The binder covers a largely hydrophobic stretch of a winged helix-turn-helix domain from Bacteroidales, spanning two target helices, the loops beside them and a pair of strands. It is a 66-residue minibinder with two helices of its own. All structures and binding effects described here come from computation, and none has been measured.

Target sequence: MVTFDGITQNLSARQTDILVLLAQSIGQLVPRDEILDTVWGNSSYANSMSLNVQITYLRHILALDTTVKIISIKKKGYILQITS

Starting binder: SPLSREERRRLMAEFFRSLAEESFRRAVRRARRAAGRSERRALRILEKGEKNYRVLMDAAEAIASQ

Structure prediction before any mutation:
């Protein structure tokens, strides 16, 4: 279960910025390079690997409720989906 | 899990609302630091913070209305 007081206080600014960016375009692909440029300022290999780690963490947070999920489009980007 | 699907959805919506609030508090702190050098930059940071808050709150509403 997602606990809001502890989890939201522990979410990094970077993790929050990723969620904001995906949530601006719910249901639409957000390209990897756009996320890297917006959140990290560049698309270096190191930042690309960090993005993978952050997405994995966010998925674990969102796993409580299948209404909300992050869909990976292999090597292209991510979609934040909200479905019933 | 003992929680119903509706209860889980409501908790997830609350998660997004709490995140929106924390994100805005962070923006306020960043704007205060920037204001010592540039009021214009501080205002721009707050404007972006309000937009981000709105985005997260709208997501929370979308979740809650499922």
């Amino acid at each position: 279960m997602v606990t809001f007081d502890g989890i939201t206080q522990n979410l990094s600014a970077r993790q929050t910025d990723i969620l904001v960016l995906l949530a601006q375009s719910i249901g639409q692909l957000v390209p990897r390079d756009e996320i890297l440029d917006t959140v990290w300022g560049n698309s270096s290999y190191a930042n690309s690997m960090s993005l993978n780690v952050q997405i994995t963490y966010l998925r674990h947070i969102l796993a409580l409720d299948t209404t909300v999920k992050i869909i990976s489009i292999k090597k292209k980007g991510y979609i934040l989906q909200i479905t019933s | 899990s003992p929680l119903s699907r509706e209860e889980r959805r409501r908790l997830m919506a609350e998660f997004f609302r709490s995140l929106a609030e924390e994100s805005f508090r962070r923006a306020v702190r960043r704007a205060r630091r920037a204001a010592g050098r540039s009021e214009r930059r501080a205002l721009r940071i707050l404007e972006k913070g309000e937009k981000n808050y709105r985005v997260l709150m709208d997501a929370a509403e979308a979740i809650a209305s499922q």

Each candidate is made from, and compared with, the best design so far, called the parent. Residues belong to the binder unless labelled as the target's.

The first candidate has leucine in place of Arg10 and tyrosine in place of Phe15, and by the model's reckoning it binds more strongly than the parent. Position 10 makes no steady contact either way. Nearby on the first helix, Phe15 lay against target Phe4, Ile7, Thr8, Leu11 and Ile61. Tyrosine keeps Ile61, reaches target Val2 and hydrogen-bonds to the backbone of target Gln9. That bond may anchor the ring, though neither mutation is tested alone. Both are carried forward.

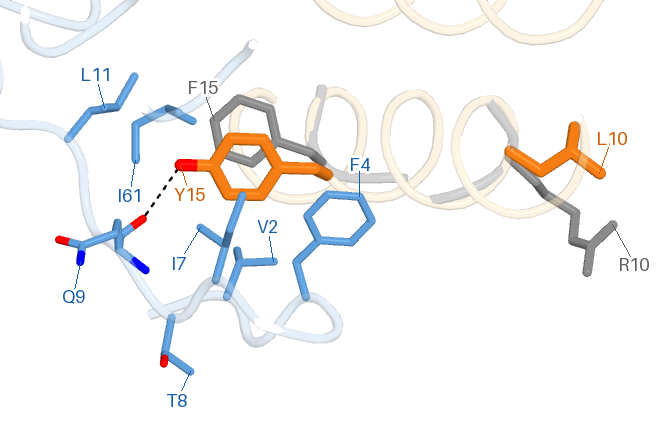
Tyrosine for Phe15 and leucine for Arg10, with target Val2, Phe4, Gln9 and Ile61; old side chains are gray, new ones orange and target residues blue. In every panel, a dashed line is a polar contact in that particular model; the discussion ignores those that don't recur across predictions.

With tyrosine in place of Glu22, predicted affinity falls sharply. The glutamate only grazed target Val2 and Asn10, and the ring packs against Val2. The contacts do not explain the loss.

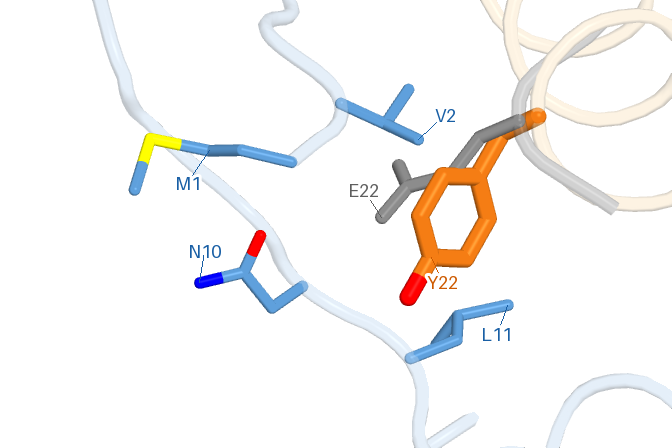
Tyrosine for Glu22, with target Met1, Val2, Asn10 and Leu11.

Phenylalanine in place of Leu11, modelled with methionine in place of Phe16, appears to impair binding severely. Leu11 rested on target Phe4, and Phe16 on target Leu19 and Leu62. The binder can no longer be placed reliably, so hydrophobic character alone seems insufficient at one or both sites.

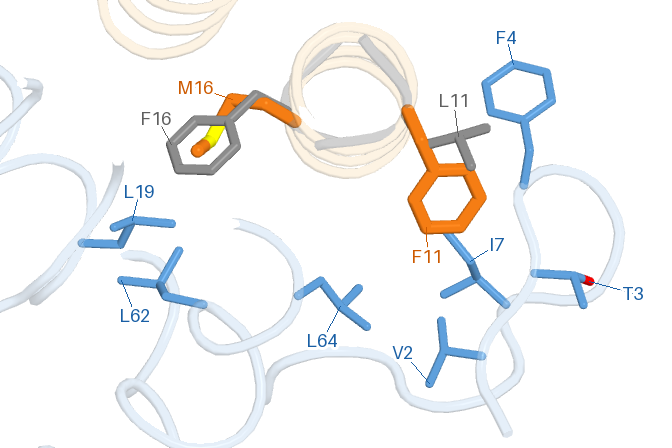
Phenylalanine for Leu11 and methionine for Phe16, with target Phe4, Leu19 and Leu62.

The mutant with tryptophan in place of Arg26 should bind far less avidly than the parent. Arginine hydrogen-bonded to the backbone of target Leu11 and lay against target Ala13, while tryptophan holds no lasting contact. This site probably needs a long, flexible hydrogen-bond donor.

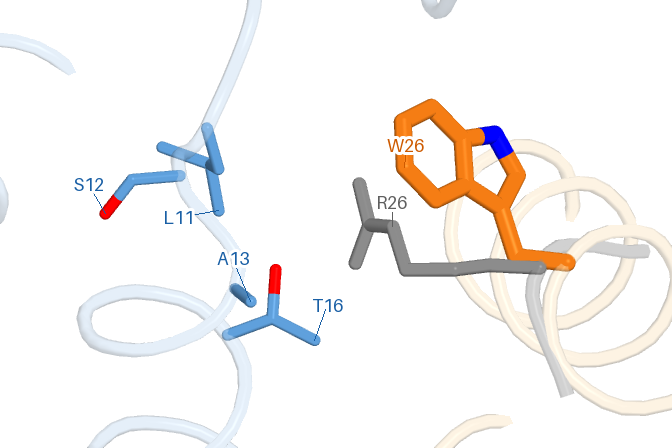
Tryptophan for Arg26, with target Leu11, Ser12, Ala13 and Thr16.

If leucine goes in place of Arg5, near the start of the first helix, binding is expected to weaken. A hydrogen bond to target Thr66 disappears and nothing replaces it, suggesting that this edge prefers a polar side chain.

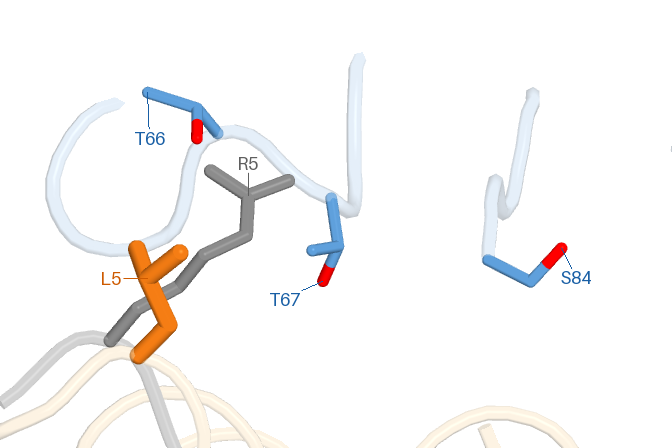
Leucine for Arg5, with target Thr66, Thr67 and Ser84.

With phenylalanine in place of Arg5 and leucine in place of Asn52, the model predicts a much weaker binder. Arg5 bonded to target Thr66, and Asn52, on the second helix, touched target Val20. Two polar groups are lost and no dependable pose emerges, leaving each mutation's share unknown.

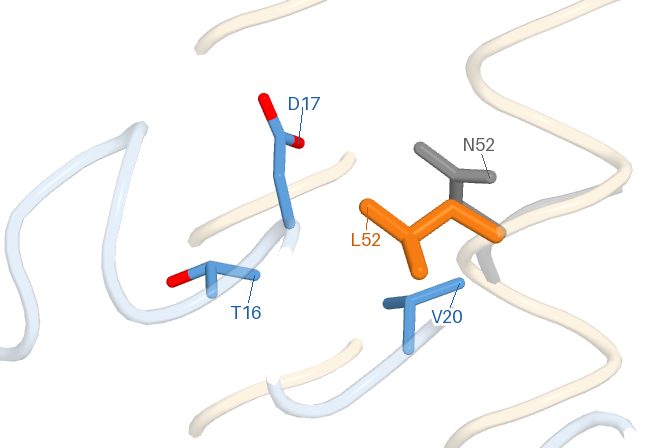
Leucine for Asn52, overlaid on the parent's pose, with target Thr16, Asp17 and Val20.

For leucine in place of Arg9 plus threonine in place of Phe16, computed affinity drops steeply, and the binder's position becomes uncertain. Arg9 merely brushed target Asp65 and Thr67. The likelier cause is threonine, which seems too small to cover target Leu19 and Leu62 as the ring did.

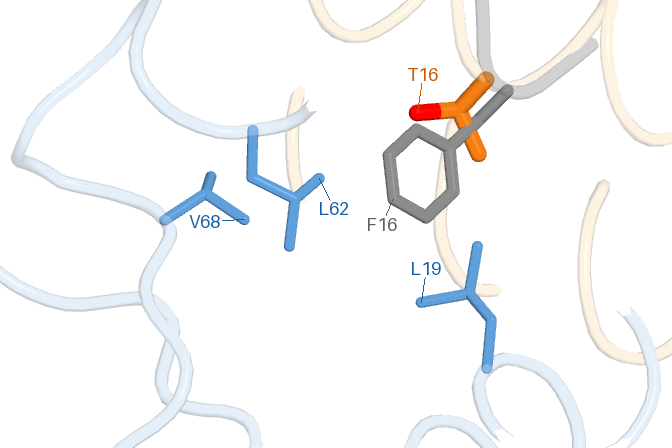
Threonine for Phe16, with target Leu19, Leu62 and Val68.

Modelling leucine in place of both Ser18 and Val55 appears to damage binding badly. Ser18 sat against target Val2, and Val55 against Val20, Ala23 and Gln24 on a target helix. Either larger side chain could crowd the interface, but there is no trustworthy pose to inspect.

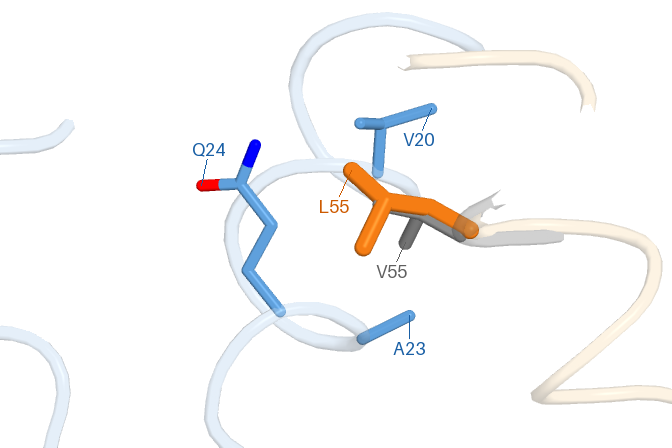
Leucine for Val55, overlaid on the parent's pose, with target Val20, Ala23 and Gln24.

A candidate with threonine in place of Arg8 and isoleucine in place of Ala62 should bind less avidly than the parent. Position 8 still skims target Leu64 and Asp65 but no longer Phe4, and position 62 still meets target Ile82. Tyr15 loses its backbone hydrogen bond, perhaps because the binder shifts slightly.

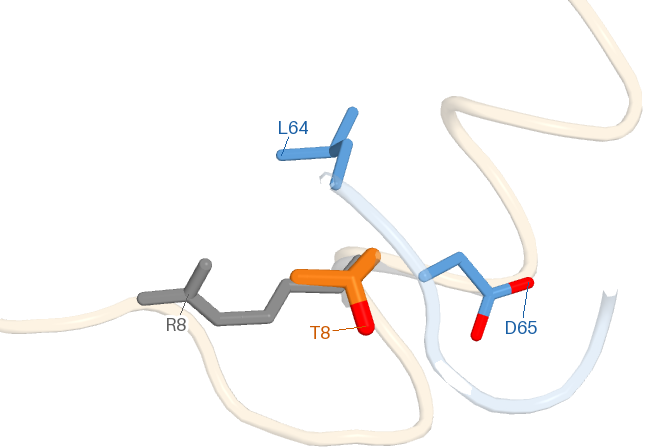
Threonine for Arg8, with target Leu64 and Asp65.

If leucine in place of Val55 is introduced alone, predicted binding weakens greatly, with no convincing pose. This mutation could therefore account for the result it gave alongside leucine at 18. Leucine branches farther from the backbone than valine and may not fit against target Val20, Ala23 and Gln24.

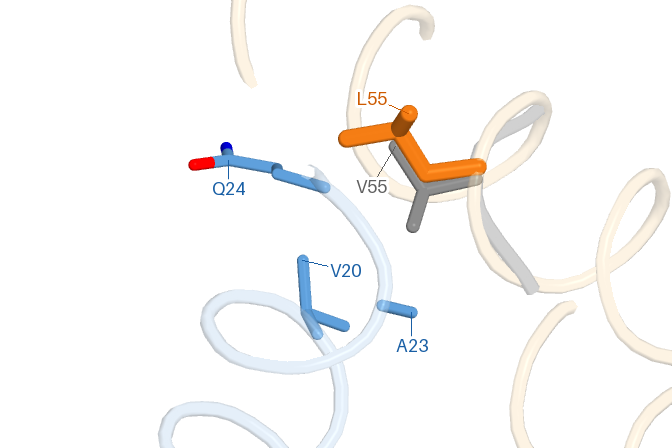
Leucine for Val55, with target Val20, Ala23 and Gln24.

Lysine in place of Leu56 gives, by the model's estimate, a far weaker binder with no settled position. Leu56 covered target Leu19 and Val20, a nonpolar patch where burying a charge is probably costly.

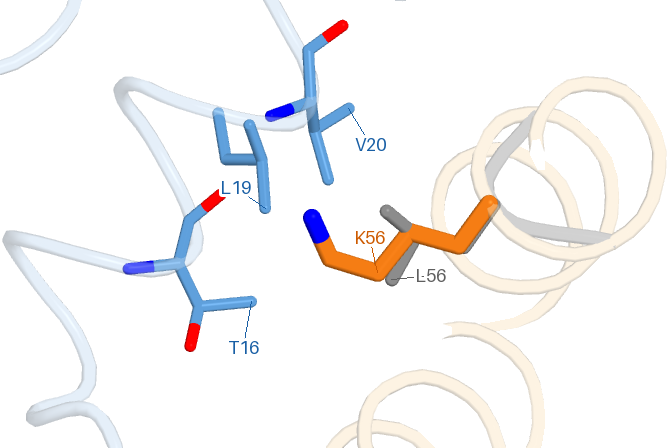
Lysine for Leu56, overlaid on the parent's pose, with target Thr16, Leu19 and Val20.

With isoleucine in place of Leu11 and glutamate in place of Leu19, predicted affinity falls a long way. Isoleucine keeps target Phe4 and adds Leu64. Glutamate keeps the contact with target Leu11, bonds to its backbone and also touches target Asn10. These additions may not repay the cost of putting a carboxylate against a hydrophobic residue, though the two mutations cannot be separated.

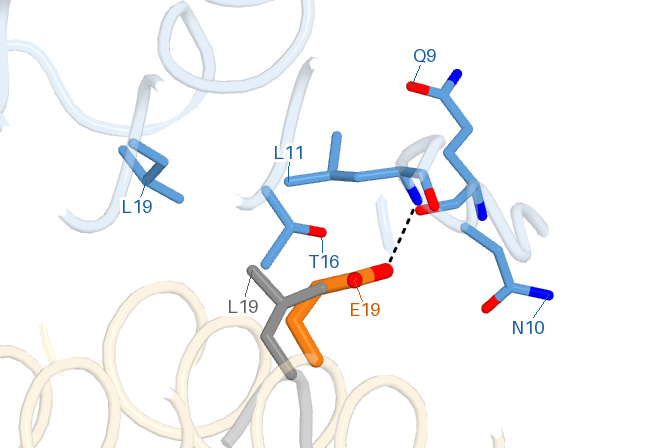
Glutamate for Leu19, with target Gln9, Asn10, Leu11, Thr16 and Leu19.

Lysine in place of Arg5, modelled with glutamine in place of Asn52, appears to leave binding about the same. Lysine stays charged but loses the bond to target Thr66. The longer glutamine keeps target Val20 and hydrogen-bonds to target Asp17, with which Lys48 now forms a salt bridge. Gain and loss may cancel, and the parent stands.

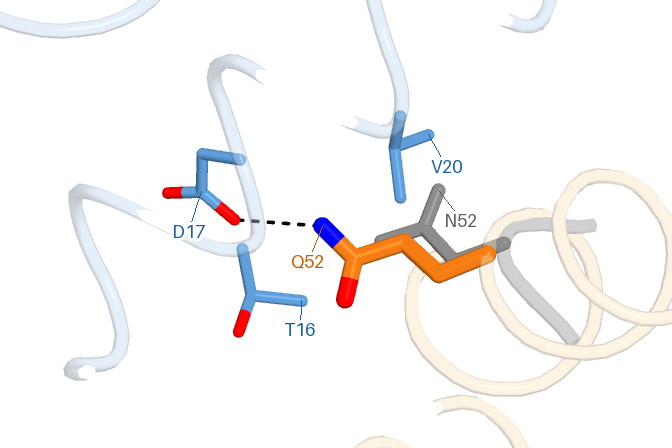
Glutamine for Asn52, with target Thr16, Asp17 and Val20.

The mutant with lysine in place of Arg9 and isoleucine in place of Val55 should bind about as well as the parent. Position 9 remains peripheral, and isoleucine retains target Val20, Ala23 and Gln24, although Leu56 slips off target Leu19. Isoleucine branches next to the backbone as valine does, which may be why it fits where leucine did not. Neither mutation is kept.

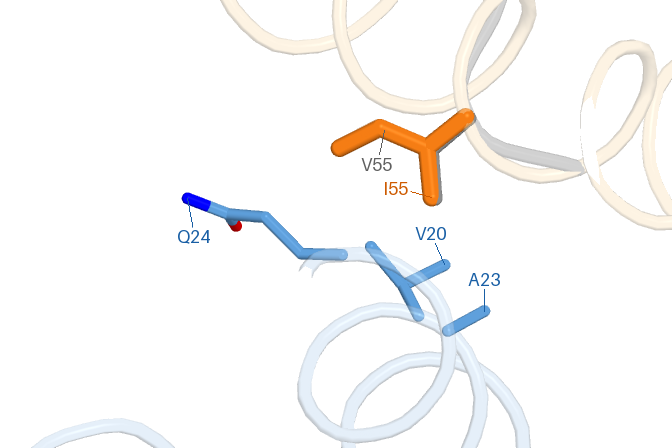
Isoleucine for Val55, with target Val20, Ala23 and Gln24.

If methionine goes in place of Arg5 and valine in place of Leu56, binding is expected to weaken drastically, and the pose becomes unreliable. Methionine cannot reproduce arginine's bond to target Thr66, and valine may be too short to span target Leu19 and Val20.

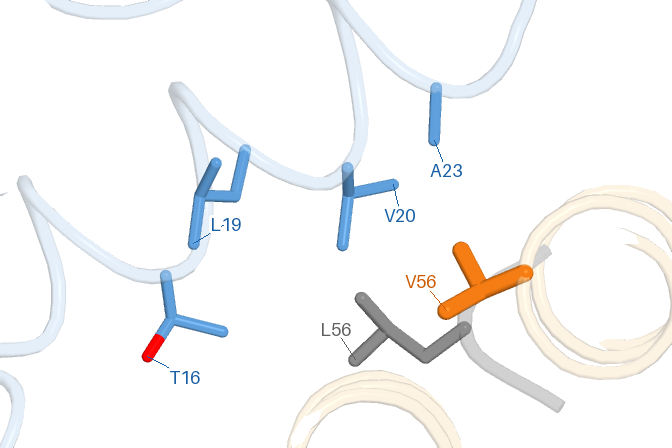
Valine for Leu56, with target Thr16, Leu19, Val20 and Ala23.

With glutamine in place of both Glu22 and Asn52, the model predicts a stronger binder. Where glutamate hardly reached the target, Gln22 packs against target Asn10 and hydrogen-bonds to it and to the backbone of target Leu11. Unlike a carboxylate, its amide can donate hydrogen bonds. Gln52 and Lys48 again engage target Asp17, this time with Arg5 intact. Either glutamine may contribute, and both join the parent.

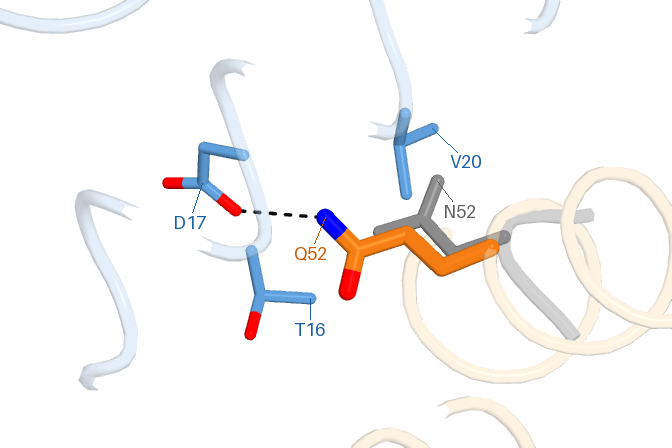
Glutamine for Asn52, with target Thr16, Asp17 and Val20.

For alanine in place of Ser23, computed affinity rises. Both residues only graze target Thr16, so the contacts offer no explanation, but alanine's greater helix propensity may steady the first helix. The mutation is carried forward.

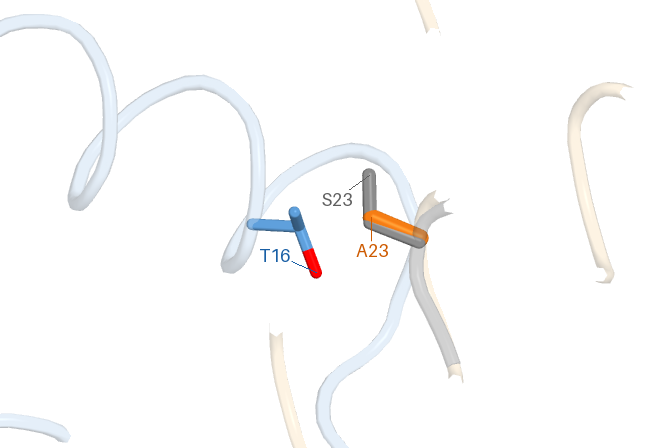
Alanine for Ser23, with target Thr16.

Phenylalanine in place of Arg26, modelled with methionine in place of Ile63, appears to impair binding heavily, leaving no credible pose. The ring cannot supply arginine's bond to the backbone of target Leu11, which recalls the tryptophan result. Methionine may also fit less well than Ile63 against Val68 and Ile82 on the target's strands.

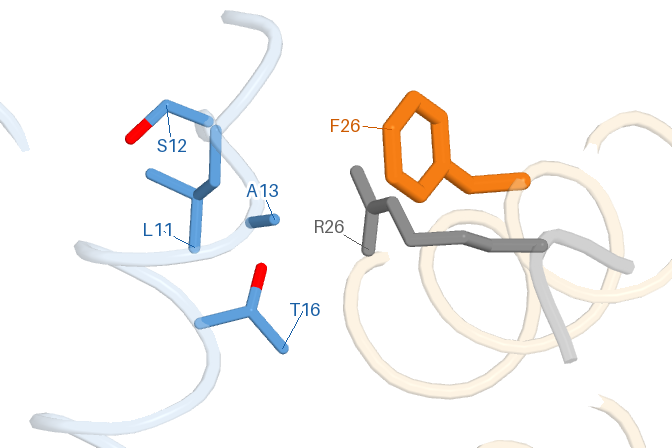
Phenylalanine for Arg26, with target Leu11, Ser12, Ala13 and Thr16.

The best design overall carries Leu10, Tyr15, Gln22, Ala23 and Gln52. It is predicted to bind far better than the starting binder, with a confidently modelled interface.

Final binder: SPLSREERRLLMAEYFRSLAEQAFRRAVRRARRAAGRSERRALRILEKGEKQYRVLMDAAEAIASQ

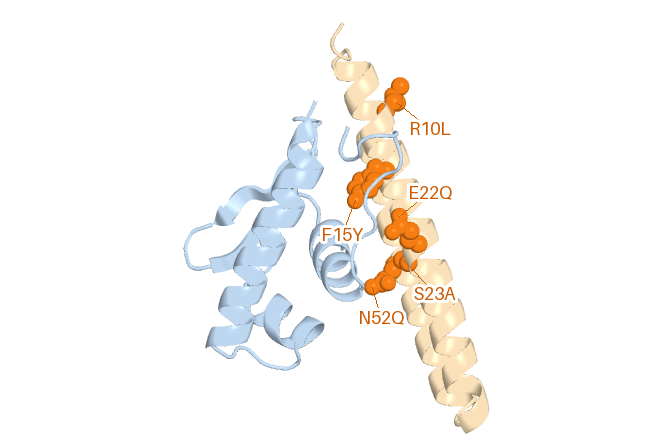
The final complex, with the target pale blue, the binder pale orange and side chains that differ from the start as orange spheres.

Against this target, the predictions favor a closely fitted hydrophobic center. Phe16 and Leu56 cover target Leu19, Leu62 and Val20, with Met12 also on Leu62 and binder Leu19 on target Leu11. Position 55 suits valine or isoleucine, while Ala62, Ile63 and Gln66 gather around target Ile82.

Around that center, they favor polar groups that reach a partner: Tyr15, Gln22 and Arg26 for the target loop from Gln9 to Leu11, and Gln52 with Lys48 for target Asp17. Alanine is preferred to serine at 23. The modelled results argue against leucine at 55, lysine at 56, aromatic rings at 22 or 26 and nonpolar residues at 5. Replacing Phe16, shortening Leu56 and charging position 19 also look risky, although those changes were tried only alongside others.